The starting design was an antibody Fv, with a heavy chain (HC) and a light chain (LC), modelled against an acyl carrier protein from Campylobacter. All structures and binding changes here were computed, and none was measured at the bench.

Target: MTRAEFTAWLKKLNLDKKGLSAMTGLSYNSINNWNGENKPFPSWIRSWFENYEMAQKYKALKEALGD

Starting design: VH: EVKLQQSGAELVKPGASVKLSCTASGFPIINHIIHWVKQRPGQGLEWIGRIRPKTGEIKYDPKFQGKATITVDMYSNIAYLRLTSLTSEDTAVYYCGRFLIETIRFLWGAGTTVTVSS VL: DIELTQSPSSVPVTLGESVSISCRSSTSLVRSNGITALYWFLQRPGQSPQLLIYYVSDLVSGVSDRFSGSGSGTDFTLRISRVEAGDFGVYYCLQTRTDVFTFGSGTKLEIK

Predicted structure:
Amino acid sequence: MTRAEFTAWLKKLNLDKKGLSAMTGLSYNSINNWNGENKPFPSWIRSWFENYEMAQKYKALKEALGD
Amino acid sequence: EVKLQQSGAELVKPGASVKLSCTASGFPIINHIIHWVKQRPGQGLEWIGRIRPKTGEIKYDPKFQGKATITVDMYSNIAYLRLTSLTSEDTAVYYCGRFLIETIRFLWGAGTTVTVSS
Amino acid sequence: DIELTQSPSSVPVTLGESVSISCRSSTSLVRSNGITALYWFLQRPGQSPQLLIYYVSDLVSGVSDRFSGSGSGTDFTLRISRVEAGDFGVYYCLQTRTDVFTFGSGTKLEIK
Repeated sequence: MTRAEFTAWLKKLNLDKKGLSAMTGLSYNSINNWNGENKPFPSWIRSWFENYEMAQKYKALKEALGD
Repeated sequence: EVKLQQSGAELVKPGASVKLSCTASGFPIINHIIHWVKQRPGQGLEWIGRIRPKTGEIKYDPKFQGKATITVDMYSNIAYLRLTSLTSEDTAVYYCGRFLIETIRFLWGAGTTVTVSS
Repeated sequence: DIELTQSPSSVPVTLGESVSISCRSSTSLVRSNGITALYWFLQRPGQSPQLLIYYVSDLVSGVSDRFSGSGSGTDFTLRISRVEAGDFGVYYCLQTRTDVFTFGSGTKLEIK
């Protein structure tokens, strides 16, 4: 995970670092310090983004088409 | 097994009204959005509208405002589509449908053919 | 009101060939949550419409991976690789960006 990839994920999901902090329970400062170099992104962050996207799509299908 | 069973074919005169039924089997209709779709002979699909029975919310395509009325009877588990002031343009097959979120699929009725002739 | 225009209206195809079908929207189908609310259906002769793809490119479970969707904003494509006999029928795009849904004009895939 690079800084560019991380930023692209946040934009794609309409998230910011404060939103990510609230959902994961990680501090804003920890999230803000991730740089992909001496402070690498967590190994689980890609999977978290992918699962969040799936959950948002599932929710949107229910809202639009029904359950 | 979940099913939507639609009422039989209708032969009607211009200016009349008709009420089509869509009976839900295997699930309580109150919990699910019911969509209505029109297809004229040899033509494409047109979305008419939908009802969310739990809240009573109904949405129509503006083209069908005043033409179509969607209702539901949660006691009998039936959704209805009423069409008024019938013309030859209303000659079509009318489908009711429900979305199945668990499999990401639509469940459709077999359709009701309405023929408007003088 | 959102219009969906499909092209071509009809395409004759030989079994085993690949084909692309276009859907163009009069306005962007991207919702405020970032989801692009575009779907693809197939209606085989005498059958009800079957959902193939939702949200531009997400394949419904059990649908062949010979089907793929792409596009963004207003321009969308359904691609069918190695066309099989069961692929013939009319393809429709659908939008649900708003509470008033719109089907596309349809593209008939027929045997050449």

Numbering runs sequentially along each chain, and residues without an HC or LC label belong to the target. The Fv sat over the target's last helix and short tail. Leu61 lay against HC Phe99, Ile101 and Ile104 and LC Tyr39, Tyr54 and Tyr55, while Leu65 nestled among HC Ile33, His35, Phe99 and Phe106 and LC Tyr39 and Phe101. Around them, LC Asp58 formed a salt bridge with Lys57, and HC His32, His35 and Arg52 hydrogen-bonded to the target's backbone. This design was the first reference.

## Round 1: LC Y54R

LC Y54R replaced a framework tyrosine that rested against Leu61. The substitution appeared highly detrimental to predicted binding. No reliable pose emerged, perhaps because a flexible, charged side chain makes a poor partner for leucine.

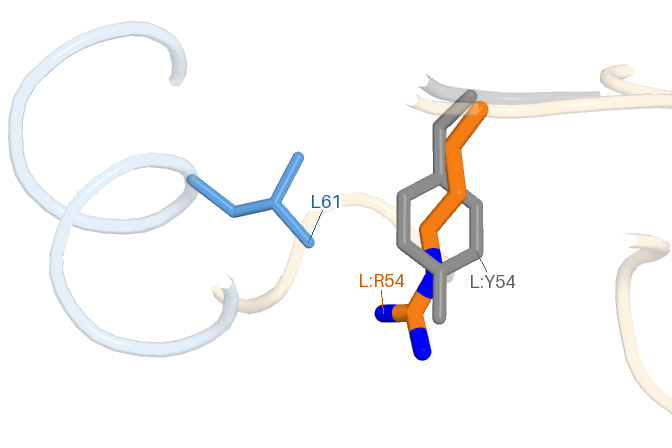
LC Y54R near Leu61, with the variant laid onto the earlier pose (old side chain gray, new one orange, target residues blue). Throughout, dashed lines are the polar contacts of just the one model drawn; the description keeps to bonds found in a majority of the models.

## Round 2: HC I33F and F99W

HC I33F and F99W enlarged an isoleucine touching Leu65 and Gly66 and a phenylalanine spanning Leu61 and Leu65. The variant's predicted affinity fell sharply, and it could not be placed with confidence. Crowding around Leu65 was plausible, though either substitution could have been responsible.

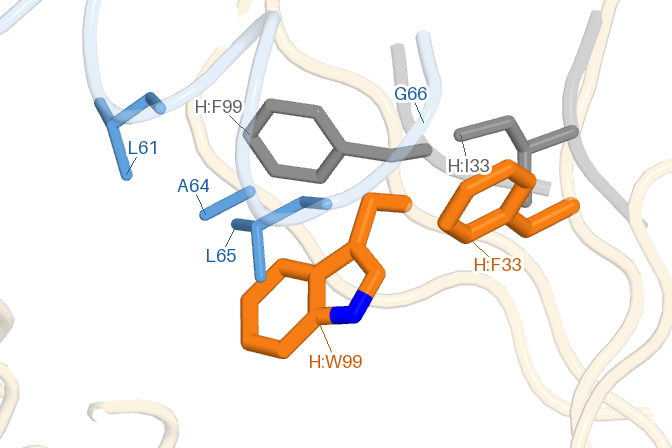
HC I33F and F99W with Leu61, Ala64, Leu65 and Gly66.

## Round 3: HC F99N and LC Y39W

HC F99N and LC Y39W altered two rings that each contacted both Leu61 and Leu65. In the prediction, the pair strongly disfavored complex formation. There was no dependable pose to inspect, but asparagine gives up nonpolar surface and tryptophan demands extra room, and either might have unsettled the leucines.

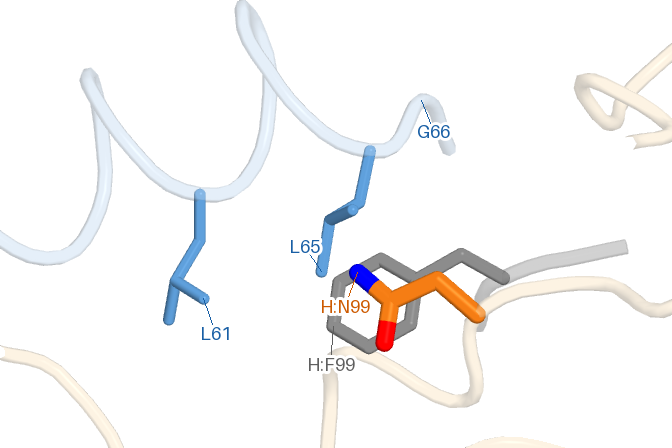
HC F99N with Leu61, Leu65 and Gly66.

## Round 4: HC H32Y and LC R31L

HC H32Y replaced the histidine that touched Asp67 and bonded to its backbone, while LC R31L replaced an arginine that just grazed Ala64. Under these substitutions, predicted binding was better, and the variant became the reference.

Neither new side chain made much contact: HC Tyr32 brushed Gly66 and Asp67, and LC Leu31 brushed Ala60. However, Gly66 gained a backbone hydrogen bond with HC Ile33 and contact with HC Phe99, and Asp67 lost HC Ile101 but gained a backbone bond from HC Arg52. A reseated tail may have explained the gain, which could not be assigned to either substitution.

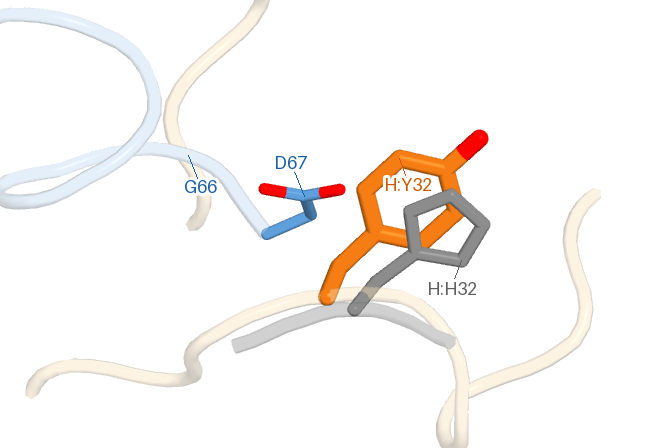
HC H32Y with Gly66 and Asp67.

## Round 5: LC Y55W

LC Y55W enlarged a tyrosine that lay along Lys57 and Leu61 and bonded to the Leu61 backbone. It appeared detrimental to modelled binding. The indole kept both contacts and reached Ala60, but bonded to the Lys57 backbone instead, while LC Asn33 lost a hydrogen bond to Gln56. The added surface apparently did not make up for the altered polar contacts.

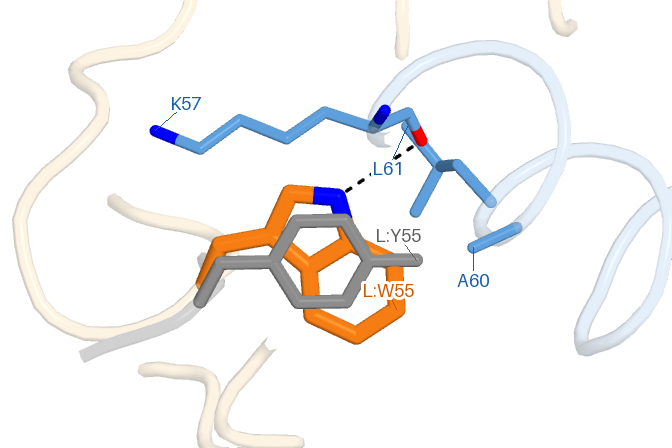
LC Y55W with Lys57, Ala60 and Leu61.

## Round 6: HC I101V and LC G34Y

HC I101V shortened a side chain touching Tyr58, Leu61 and Lys62, and LC G34Y replaced a glycine at the fringe of Lys12 and Asn14. Predicted affinity was essentially maintained, so the reference stood.

The valine lost Leu61, while the tyrosine spread across Lys12, Leu13, Glu53, Gln56 and Lys57, and HC Arg52 gained a salt bridge to Asp67. Meanwhile, neighboring LC residues let go of Asn14 and Gln56. Gains and losses may have cancelled.

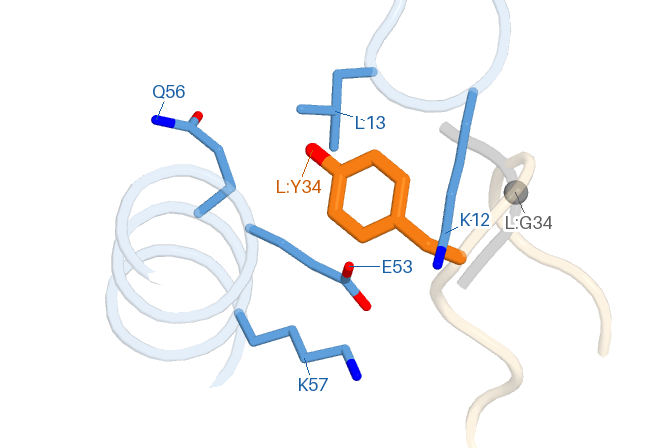
LC G34Y with Lys12, Leu13, Glu53, Gln56 and Lys57, the old binder laid onto the new pose.

## Round 7: HC R52Y and F99G

HC R52Y removed the arginine bonded to the Glu63 and Asp67 backbones, and HC F99G removed the ring against Leu61, Leu65 and Gly66. Together they were predicted to disfavor complex formation heavily, and no credible pose remained. Losing either a polar anchor or a central piece of hydrophobic packing could have accounted for that.

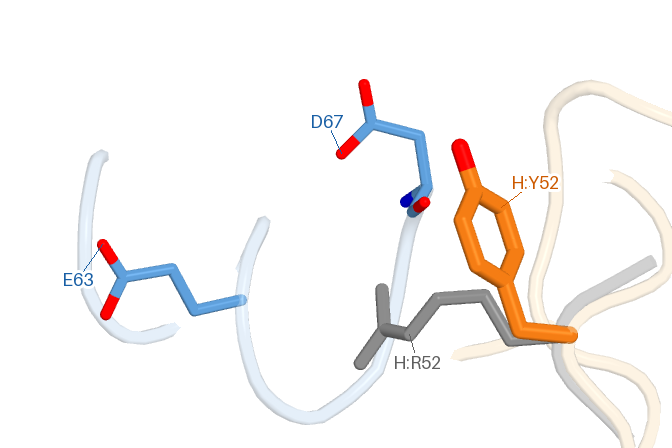
HC R52Y near Glu63 and Asp67, with the variant laid onto the earlier pose.

## Round 8: LC G34A and F101W

LC G34A added a methyl near Lys12 and Asn14, and LC F101W enlarged a ring touching Ala64 and Leu65. Computed binding was worse with this pair. The alanine stayed peripheral, and the tryptophan retained Leu65 but lost Ala64. HC His35 also lost its packing against Leu65, and LC Asn33 its bond to Gln56. The indole may have disturbed the pocket, although its effect was not isolated.

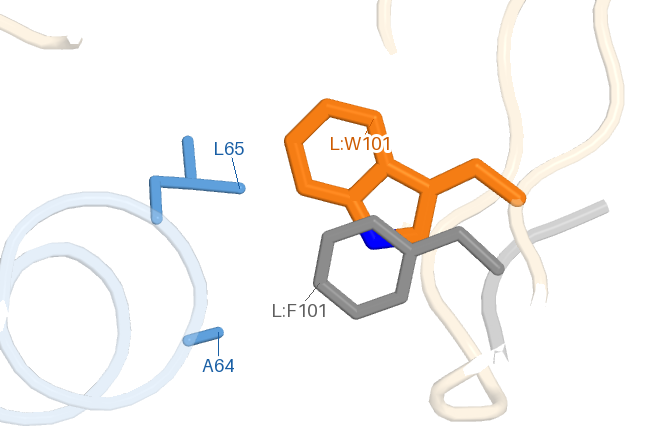
LC F101W with Ala64 and Leu65.

## Round 9: HC R52L and I101V

HC R52L removed the arginine's bonds to Glu63 and Asp67, and HC I101V again trimmed the side chain against Tyr58, Leu61 and Lys62. The pair appeared very damaging to predicted binding, yielding no trustworthy pose. Since the valine had been tolerated in round 6, albeit with a different partner, suspicion fell on the leucine, whose side chain cannot donate hydrogen bonds.

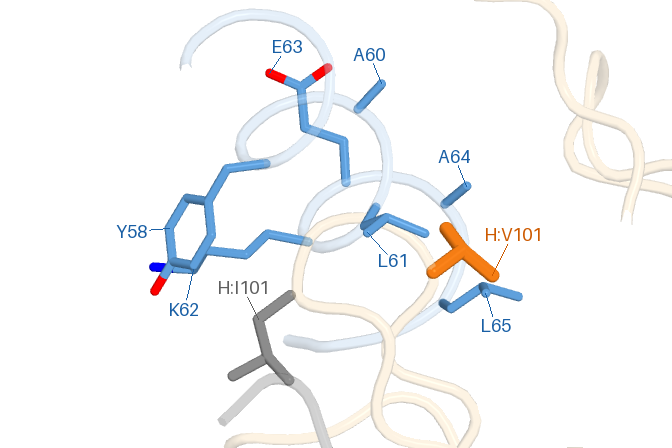
HC I101V near the stretch from Tyr58 to Leu65, with the variant laid onto the earlier pose.

## Round 10: HC I101T and LC Y55N

HC I101T and LC Y55N put smaller, polar residues at two positions touching Leu61, the first also meeting Tyr58 and Lys62, the second Lys57. Predicted affinity decreased. Both kept their other partners but lost Leu61, including the tyrosine's bond to its backbone. Uncovering that leucine from both sides probably outweighed a new contact between LC Asn33 and Gln56.

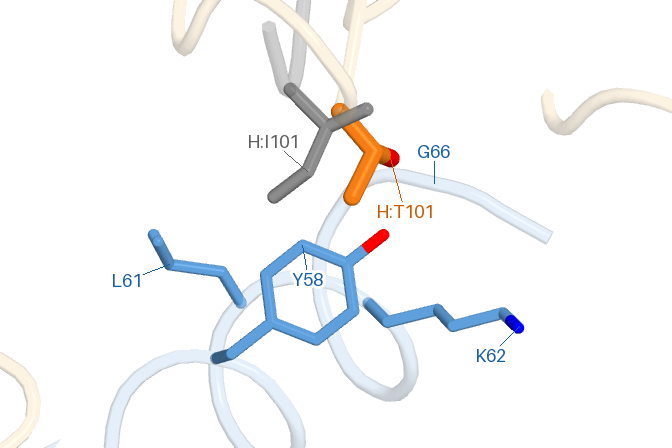
HC I101T with Tyr58, Leu61, Lys62 and Gly66.

## Round 11: HC F99W and I104M

HC F99W again enlarged the ring against Leu61, Leu65 and Gly66, this time with HC I104M, at an isoleucine touching Leu61. The prediction turned strongly against complex formation. Methionine still reached Leu61, but tryptophan held only Leu65. HC His35 lost its grip on Leu65, and HC Ile33 its bond to Gly66. As in round 2, this suggested a site too tight for an indole, without proving it.

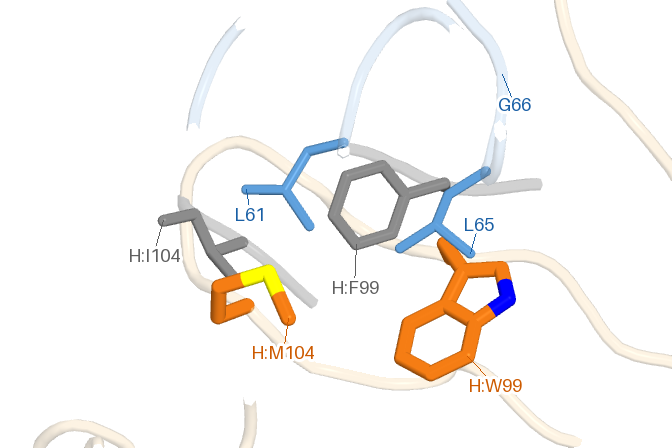
HC F99W and I104M with Leu61, Leu65 and Gly66.

## Round 12: LC Y54F

LC Y54F removed just the hydroxyl from the tyrosine beside Leu61. Without it, modelled binding was worse. The ring still met Leu61, LC Tyr55 picked up Ala60, and the bond from LC Asn33 to Gln56 disappeared. These contacts did not clearly explain the decline, though the hydroxyl may have helped position neighboring residues.

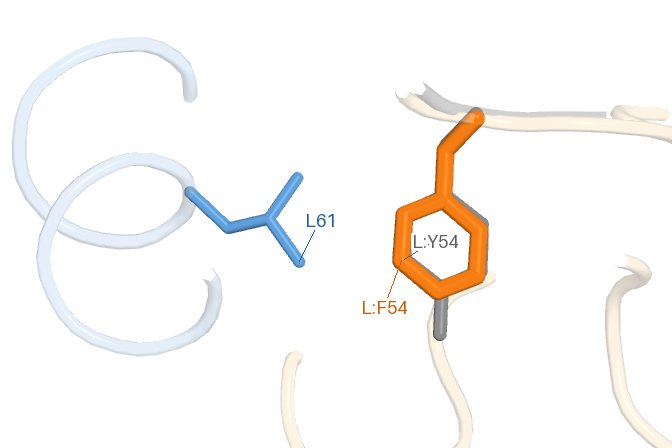
LC Y54F with Leu61.

## Round 13: LC F101Y

LC F101Y added a hydroxyl to the ring touching Ala64 and Leu65. It appeared beneficial to predicted binding, and the variant became the reference.

The tyrosine gave up Leu65 but stayed against Ala64 and hydrogen-bonded to its backbone. Carbonyls at a helix end often lack partners, so this bond was a plausible source of the gain, and one that tryptophan had not made. The tail also shifted: Asp67 now touched HC Tyr32 and Ile101, while the contacts gained in round 4 were lost.

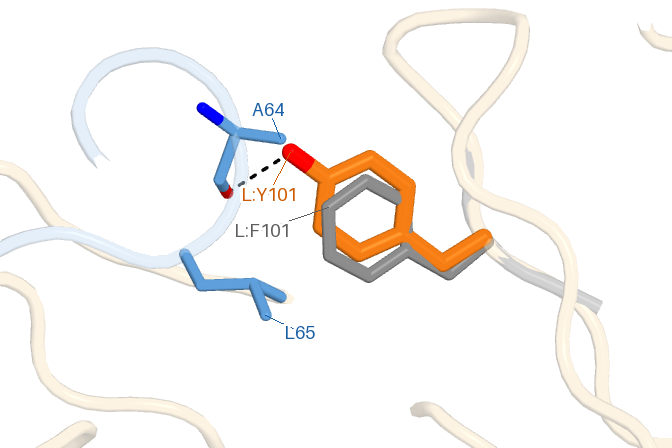
LC F101Y with Ala64 and Leu65.

## Round 14: LC N33F and Y39I

LC N33F replaced an asparagine now only skimming Lys12, Leu13, Asn14 and Gln56, and LC Y39I replaced the ring against Leu61 and Leu65. Predicted affinity dropped steeply. The phenylalanine remained marginal, and the isoleucine scarcely reached either leucine. That lost packing seemed the likelier cause, and renewed contacts with Gly66 and between LC Tyr101 and Leu65 did not compensate.

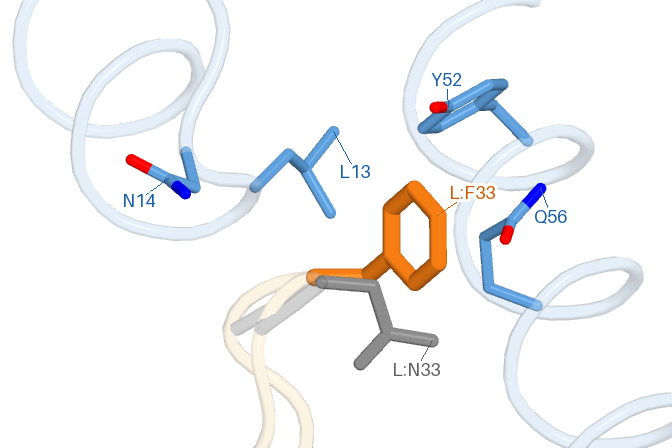
LC N33F with Leu13, Asn14, Tyr52 and Gln56.

## Round 15: HC Y32K

HC Y32K replaced the tyrosine resting against Asp67. It was predicted to leave complex formation about the same, and the reference was kept. Lysine preserved the contact, and both it and HC Arg98 bonded to the Asp67 backbone. Such bonds at an exposed, mobile tail may be worth little.

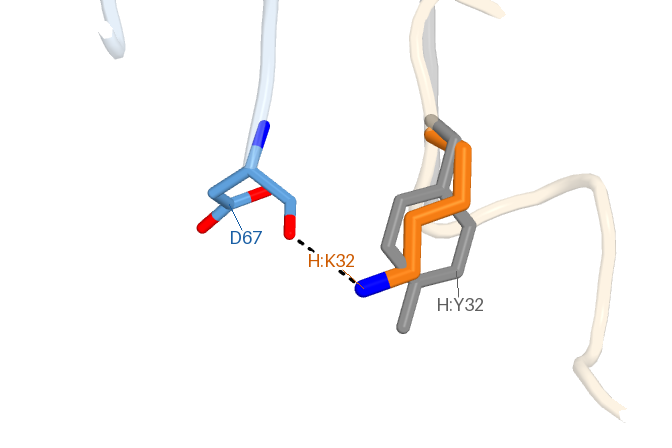
HC Y32K with Asp67.

## The resulting design

The best design came from round 13 and carried HC H32Y, LC R31L and LC F101Y. It was predicted to bind better than the start, with moderate confidence in the interface.

Final design: VH: EVKLQQSGAELVKPGASVKLSCTASGFPIINYIIHWVKQRPGQGLEWIGRIRPKTGEIKYDPKFQGKATITVDMYSNIAYLRLTSLTSEDTAVYYCGRFLIETIRFLWGAGTTVTVSS VL: DIELTQSPSSVPVTLGESVSISCRSSTSLVLSNGITALYWFLQRPGQSPQLLIYYVSDLVSGVSDRFSGSGSGTDFTLRISRVEAGDFGVYYCLQTRTDVYTFGSGTKLEIK

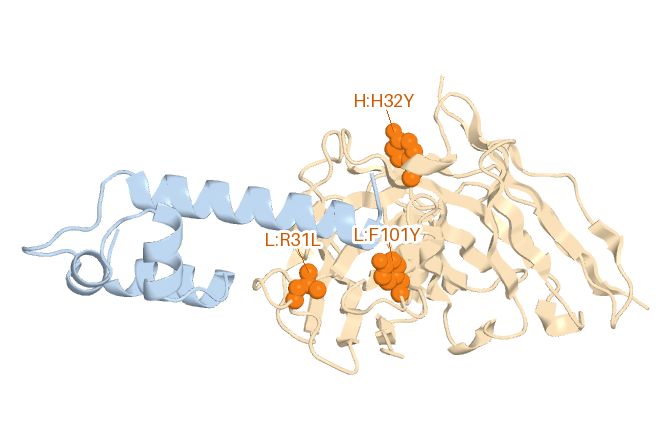
The whole final complex, with the target pale blue, the binder pale orange and side chains that differ from the start as orange spheres.

The predictions favored a snug, largely aromatic enclosure for Leu61 and Leu65: phenylalanine at HC 99 and tyrosines at LC 39, 54 and 55, supported by HC Ile33, Ile101, Ile104 and Phe106. Every variant that changed one of those four rings fared worse, although most carried a second substitution.

Around that core, the models favored hydrogen-bond donors for the backbone at the helix end, with LC Tyr101 addressing Ala64, HC His35 Leu65, and HC Arg50 and Arg52 Glu63. The salt bridge from LC Asp58 to Lys57 persisted but was never tested. HC 32 accepted tyrosine or lysine, and extra peripheral contacts brought no clear reward. The predictions argued against tryptophan in the core, small or charged replacements for its rings, and giving up HC Arg52.